The target is an acyl-CoA thioesterase from Chloroflexota, possibly a single domain of the protein. The binding site is a stretch of beta strand with neighboring helices and a loop, and the binder is an 85-residue minibinder.

Target sequence: MAKKDFRFHFRLRVRWPECDAQGIAFNGVYLTWAEVAYSEYCRHLGFRLYKAAELNAFDTVTVKITIEYKAPAFVDEMMEIFVRNVQMGNSSLTLEFELYRQDQEELIASIQGIYATYDNQLRKTYPVPNEVRKLFTHFERTGEVLVFPELAGIEWDKIAS

Starting binder: SKLYLSDLDVKRLTIYYYGDGSIRVEIYTDDAIYILIYRDGKVYLRRPDKGDEEVEGIYAEVSPDGSKVTFYDPDGRIRLILHRH

Here is the predicted structure of the unmutated complex.
Amino acid sequence: MAKKDFRFHFRLRVRWPECDAQGIAFNGVYLTWAEVAYSEYCRHLGFRLYKAAELNAFDTVTVKITIEYKAPAFVDEMMEIFVRNVQMGNSSLTLEFELYRQDQEELIASIQGIYATYDNQLRKTYPVPNEVRKLFTHFERTGEVLVFPELAGIEWDKIAS
Amino acid sequence: SKLYLSDLDVKRLTIYYYGDGSIRVEIYTDDAIYILIYRDGKVYLRRPDKGDEEVEGIYAEVSPDGSKVTFYDPDGRIRLILHRH
């Protein structure tokens, strides 16, 4: 609804290669922005998403993405991308993203992503690790970032941001 | 007939990623809903009241690790990049 429903955002500049000849961002580039935002959310919570995936400590696949386009994003504009976790299932999680022009209240787009925890070697879903579940849900409830010695048996310092 | 995704005023985009590697893309405009199915290396256009018809004007490219799928027409004017991870 509004920026007040989120505890975390980051900024991302709309780049020339992401835009058409009129300087408007392509519809598909928002998917890239959502992936960046997911990574930045995890970084804010203390770990590198891609490193955790590399070490098989926590890895996800996208199940579903929905994008609602409300207004165009223009080349060289600074976007504020707000990210929150809204649902934590047994083997899945849902993130919501809201995109705004810097310092403005006009919603540019909203995105919902549903991700399943997935082991690429076993080709199977698996339960969300307890550390991730607690990390995400505690942050959304309190604004505090928990610290753990490990994630799924992998030493935290190997995946830490 | 060709479908140029870059010519559409897209209001909503919904993408489903299935376990068998197939992908469904729903494209909502003021006038119509376009449903593209990527399956077995081919792209199909599905209408809500019809079955799948293979679309020759839209191609899919899959990254070497399978994590990214790009949809484009043969002239390269439409690029829809989907992440699987």

Every structure and every effect on binding described here is computed rather than measured. At the start, binder residues K11, L13, I15 and Y17 pair through backbone hydrogen bonds with target Y69, I67, I65 and V63, while the binder's tail lies near target T60 to T62. Each step is compared with the baseline, the best design so far.

What happens with R12Y and Y16Q together? In the binder's first strand, R12 rests against target T66 and forms a salt bridge with E68, while Y16 leans on target K64.

Prediction: The pair is predicted to impair binding greatly. Y12 touches target E68 without a salt bridge. Q16 still meets target K64 and adds a hydrogen bond to the V63 backbone, while binder R84 loses its backbone bond to target T62. The missing charge pair is a plausible cause, but either substitution could contribute.

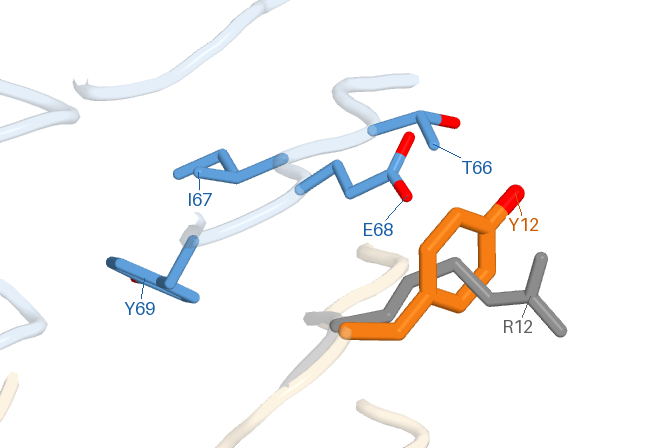
R12Y beside target T66 to Y69, with the old side chain gray, the new one orange and target residues blue. In every panel, a dashed line is a polar contact in that particular model; the text goes by what most predictions agree on, which may be fewer bonds.

Does L5I matter, in a binder loop where the leucine makes no lasting contact with the target?

Prediction: Predicted binding is essentially unchanged, and the substitution is not kept. Isoleucine also stays clear of the target. The backbone bond from binder R84 to target T62 disappears at no evident cost.

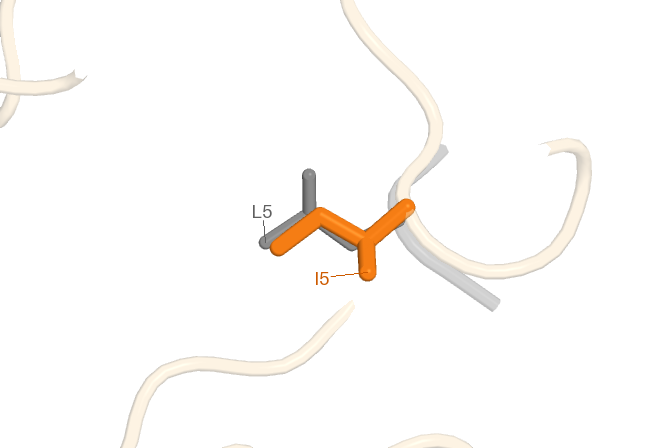
L5I, with no target residue near enough to draw.

What about L80G, which removes a side chain in the binder's eighth strand that only grazes target G28?

Prediction: Predicted binding stays about level, so the baseline stands. Glycine also grazes G28, binder R79 gains contact with target F26, and binder R84 loses its bond to target T62. The leucine seems to contribute little in this design.

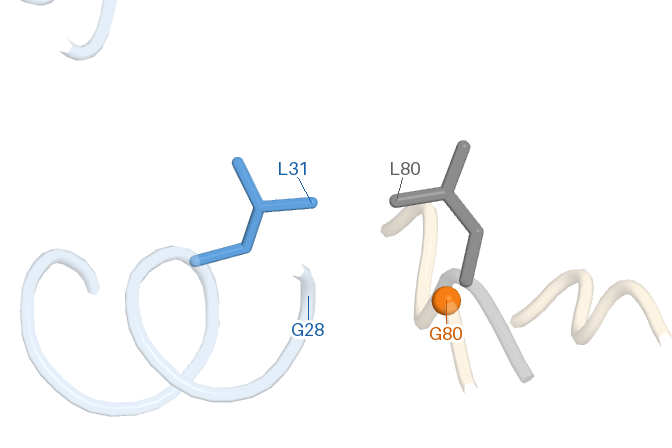
L80G near target G28 and L31.

How do L13M and R84W fare together? Binder L13 nestles against target I67 and Y69, and R84 in the tail shares a backbone bond with target T62.

Prediction: There is no appreciable change in predicted binding, and neither is retained. M13 keeps the backbone bond to target I67 but loses the side-chain packing, and W84 finds no stable partner. These particular contacts appear dispensable here.

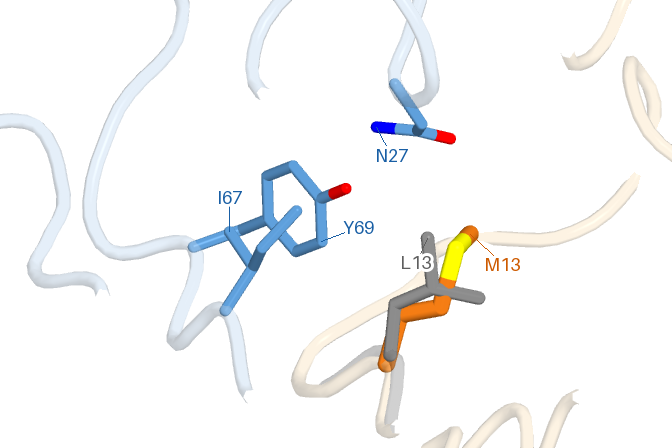
L13M among target N27, I67 and Y69.

What does H85R do at the binder's tip, where histidine touches target V61 and hydrogen-bonds to the T60 backbone?

Prediction: It is predicted to improve binding and enters the baseline. R85 trades those contacts for a salt bridge with target D59. A long, positively charged side chain probably suits this acidic spot better than a mostly neutral histidine.

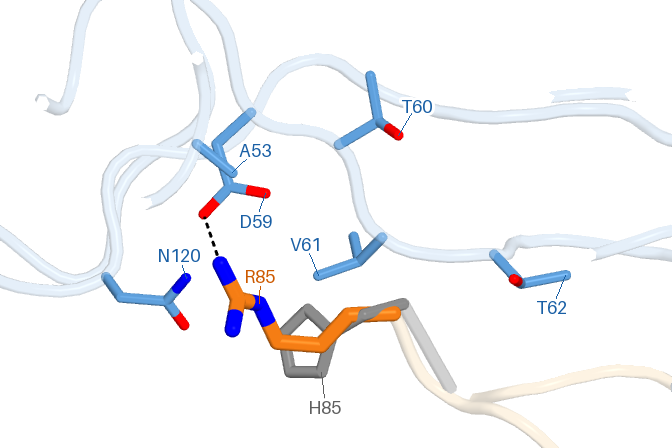
H85R with nearby target residues, including D59, T60, V61 and T62.

What follows from I15F? In the binder's first strand, I15 sits against target L31 and pairs with the I65 backbone.

Prediction: Predicted binding is reduced, so I15 stays. F15 keeps both contacts and also presses on target I65. However, binder V10 and L13 lose their packing against target N27 and I67, and binder H83 loses a backbone hydrogen bond to target T62. The larger ring may push its neighbors out of place.

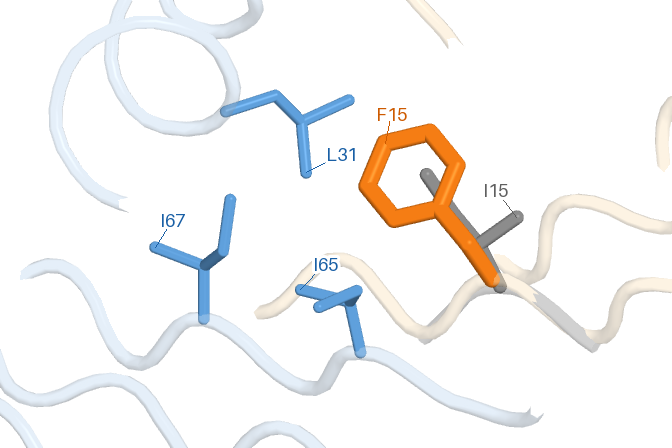
I15F next to target L31, I65 and I67.

How does R12H turn out, given that this binder arginine lies against target T66 and pairs with the charge of E68?

Prediction: The substitution is predicted to weaken binding and is dropped. H12 merely brushes target T66 to Y69, probably being too short and too weakly charged to sustain the salt bridge.

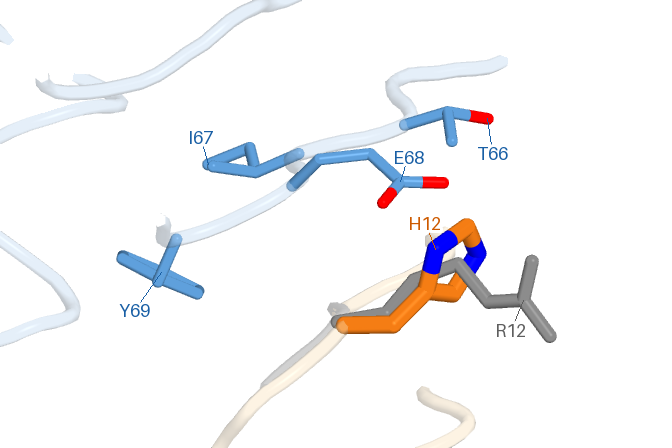
R12H opposite target T66, I67, E68 and Y69.

And K11N, at a binder strand position that meets target Y69 through a backbone hydrogen bond?

Prediction: This is predicted to impair binding, and K11 remains. N11 makes the same bond, so the contacts do not explain the result.

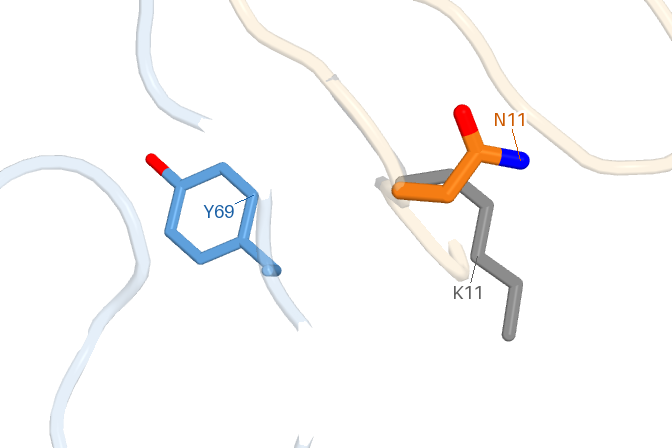
K11N beside target Y69.

What is the effect of R79H in the binder's eighth strand, where arginine lightly touches target F26 and G28?

Prediction: Predicted binding is reduced, leaving the baseline as it is. H79 skims only G28. Binder T14 gains a hydrogen bond to target T66, while binder H83 loses its backbone bond to target T62, so the cost may be indirect.

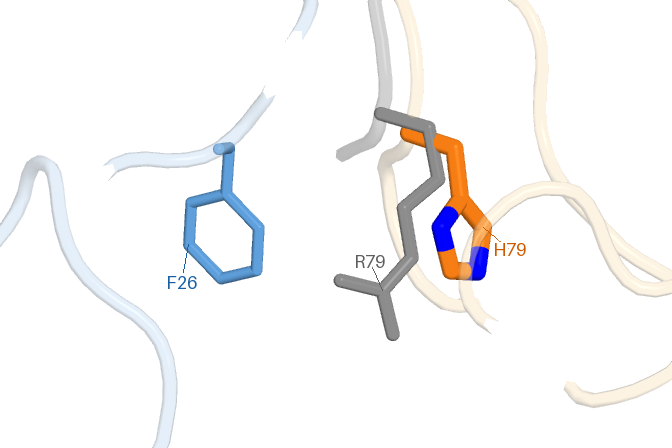
R79H near target F26.

What if L80K and L82V are combined in that strand? Both binder leucines graze target L31, and L80 also grazes G28.

Prediction: Together they are predicted to weaken binding and are set aside. Neither new residue holds a target contact, although binder T14 gains its bond to target T66. Losing light hydrophobic cover over L31 may matter, but the two effects cannot be separated.

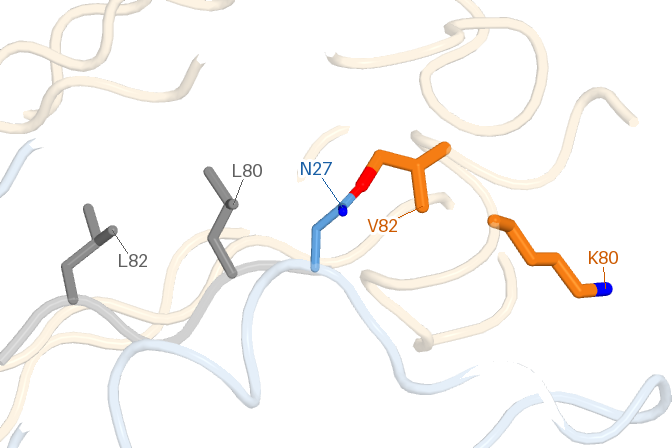
L80K and L82V near target N27, with the old binder overlaid on the new pose.

What comes of Y17N with Y72F? Binder Y17 lies against target T62 and V63 and pairs with the V63 backbone, while Y72, in the seventh strand, has no regular target contact.

Prediction: Predicted binding is improved, and both join H85R in the baseline. N17 keeps the V63 contacts and adds a hydrogen bond to the target T62 backbone. Binder T14 bonds to target T66, and binder I15 and L80 settle against target I65 and L31, respectively. The smaller polar residue may let the strands fit more closely, though Y72F could also contribute.

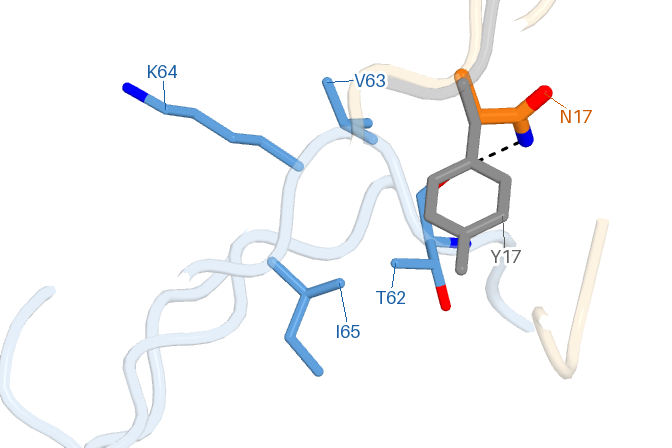
Y17N alongside target T62 to I65.

How does L5I behave on this baseline, with the binder's loop leucine still lacking a stable target contact?

Prediction: This time it is predicted to impair binding, and it is left out. I5 makes no lasting contact either, but binder R84 loses interactions it has in this baseline: a salt bridge with target E35, packing against Y38 and a hydrogen bond to T60. How position 5 would affect the tail is unclear.

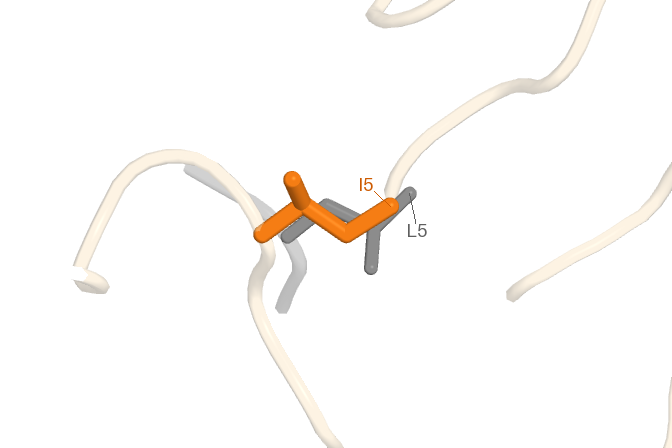
L5I, with no target residue within drawing distance.

What about V10P with T14D? Binder V10, in a loop, touches target N27 and Y69, and T14, in the first strand, rests on target K64 and hydrogen-bonds to T66.

Prediction: Predicted binding is sharply reduced, and the pair is discarded. P10 keeps its contacts, while D14 keeps the T66 bond but no longer rests on K64. Binder Y16 gains a hydrogen bond to target K64, but binder I15 loses its packing against target I65, and binder R84 lets go of target E35. Proline's rigidity or aspartate's poor fit to beta strands could disturb the pairing.

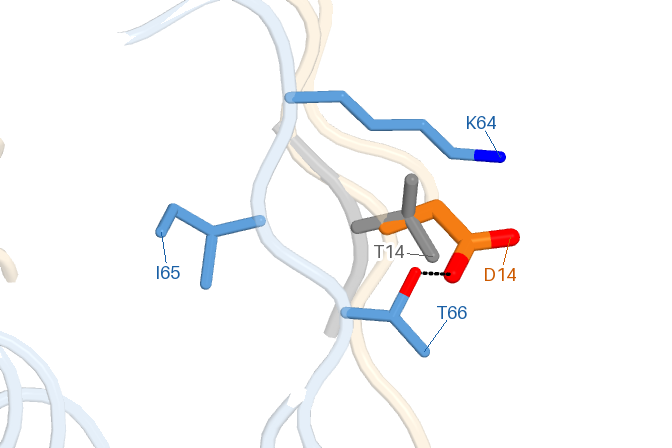
T14D facing target K64, I65 and T66.

What results from Y16G and R77I? Binder Y16 leans on target K64, while R77, in a loop, has no consistent target partner.

Prediction: The combination is predicted to weaken binding severely and is not adopted. I77 reaches target F26, but G16 scarcely meets V63 and K64. Binder L13, I15 and N17 lose their packing against target I67, I65 and V63. A flexible glycine may loosen the strand, although its effect is not isolated.

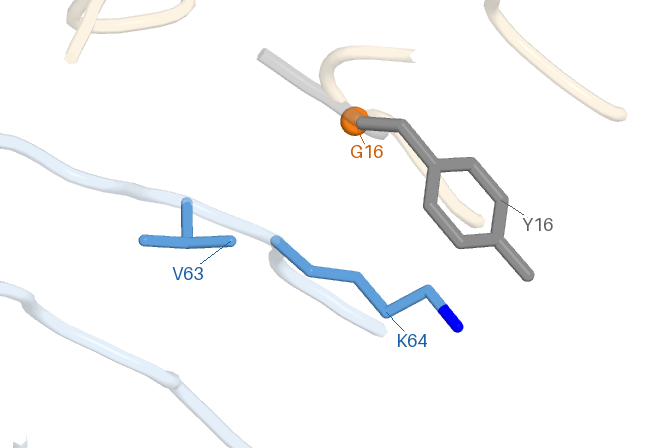
Y16G near target V63 and K64.

How do R12K and H83F compare with the baseline? Binder R12 touches target T66 and forms the E68 salt bridge. H83, in the eighth strand, sits against target T32 and E35, hydrogen-bonds to T32 and has a backbone bond to T62.

Prediction: They are predicted to impair binding and are not carried forward. The packing and backbone bond survive, but K12 lacks the salt bridge and F83 cannot hydrogen-bond to T32. Either lost polar interaction could account for the decline.

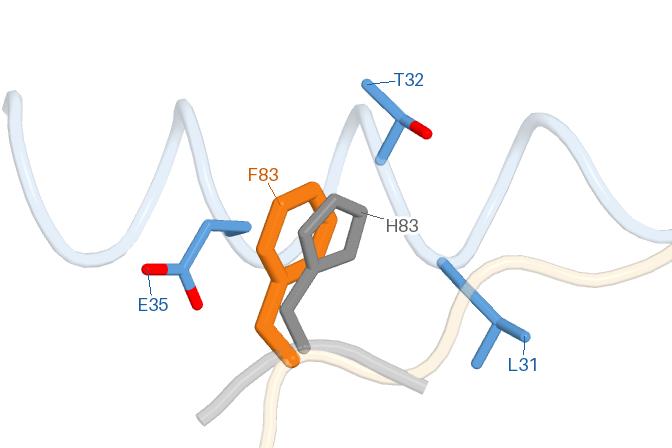
H83F beside target L31, T32 and E35.

The best design overall carries Y17N, Y72F and H85R, and its predicted binding is greatly improved over the start, with a confidently modelled interface.

Final binder: SKLYLSDLDVKRLTIYNYGDGSIRVEIYTDDAIYILIYRDGKVYLRRPDKGDEEVEGIYAEVSPDGSKVTFFDPDGRIRLILHRR

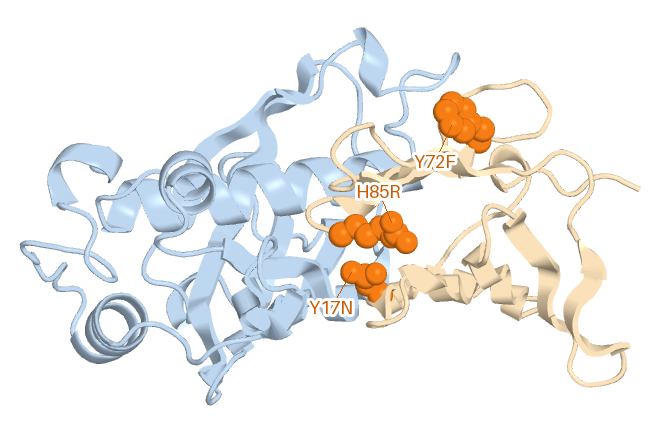
The final complex, with the target pale blue, the binder pale orange and side chains that differ from the start as orange spheres.

For this target, the predictions favor a binder strand whose positions 11, 13, 15 and 17 pair with target Y69, I67, I65 and V63. Along it they favor lysine at 11, arginine at 12 for target E68, a hydrophobic residue at 13, and isoleucine over phenylalanine at 15. Threonine at 14, tyrosine at 16 and asparagine at 17, which arrives with F72, are supported only by paired substitutions.

Near the binder's end, the favored design places L80 and L82 against target L31 and T62, and H83 within hydrogen-bonding reach of target T32. Arginine is preferred to histidine at 85, although in the final model it is binder R84 that forms the salt bridges with target E35 and D59. The predictions argue against giving up the E68 salt bridge, crowding position 15 or, more tentatively, putting glycine, proline or aspartate in or beside the pairing strand.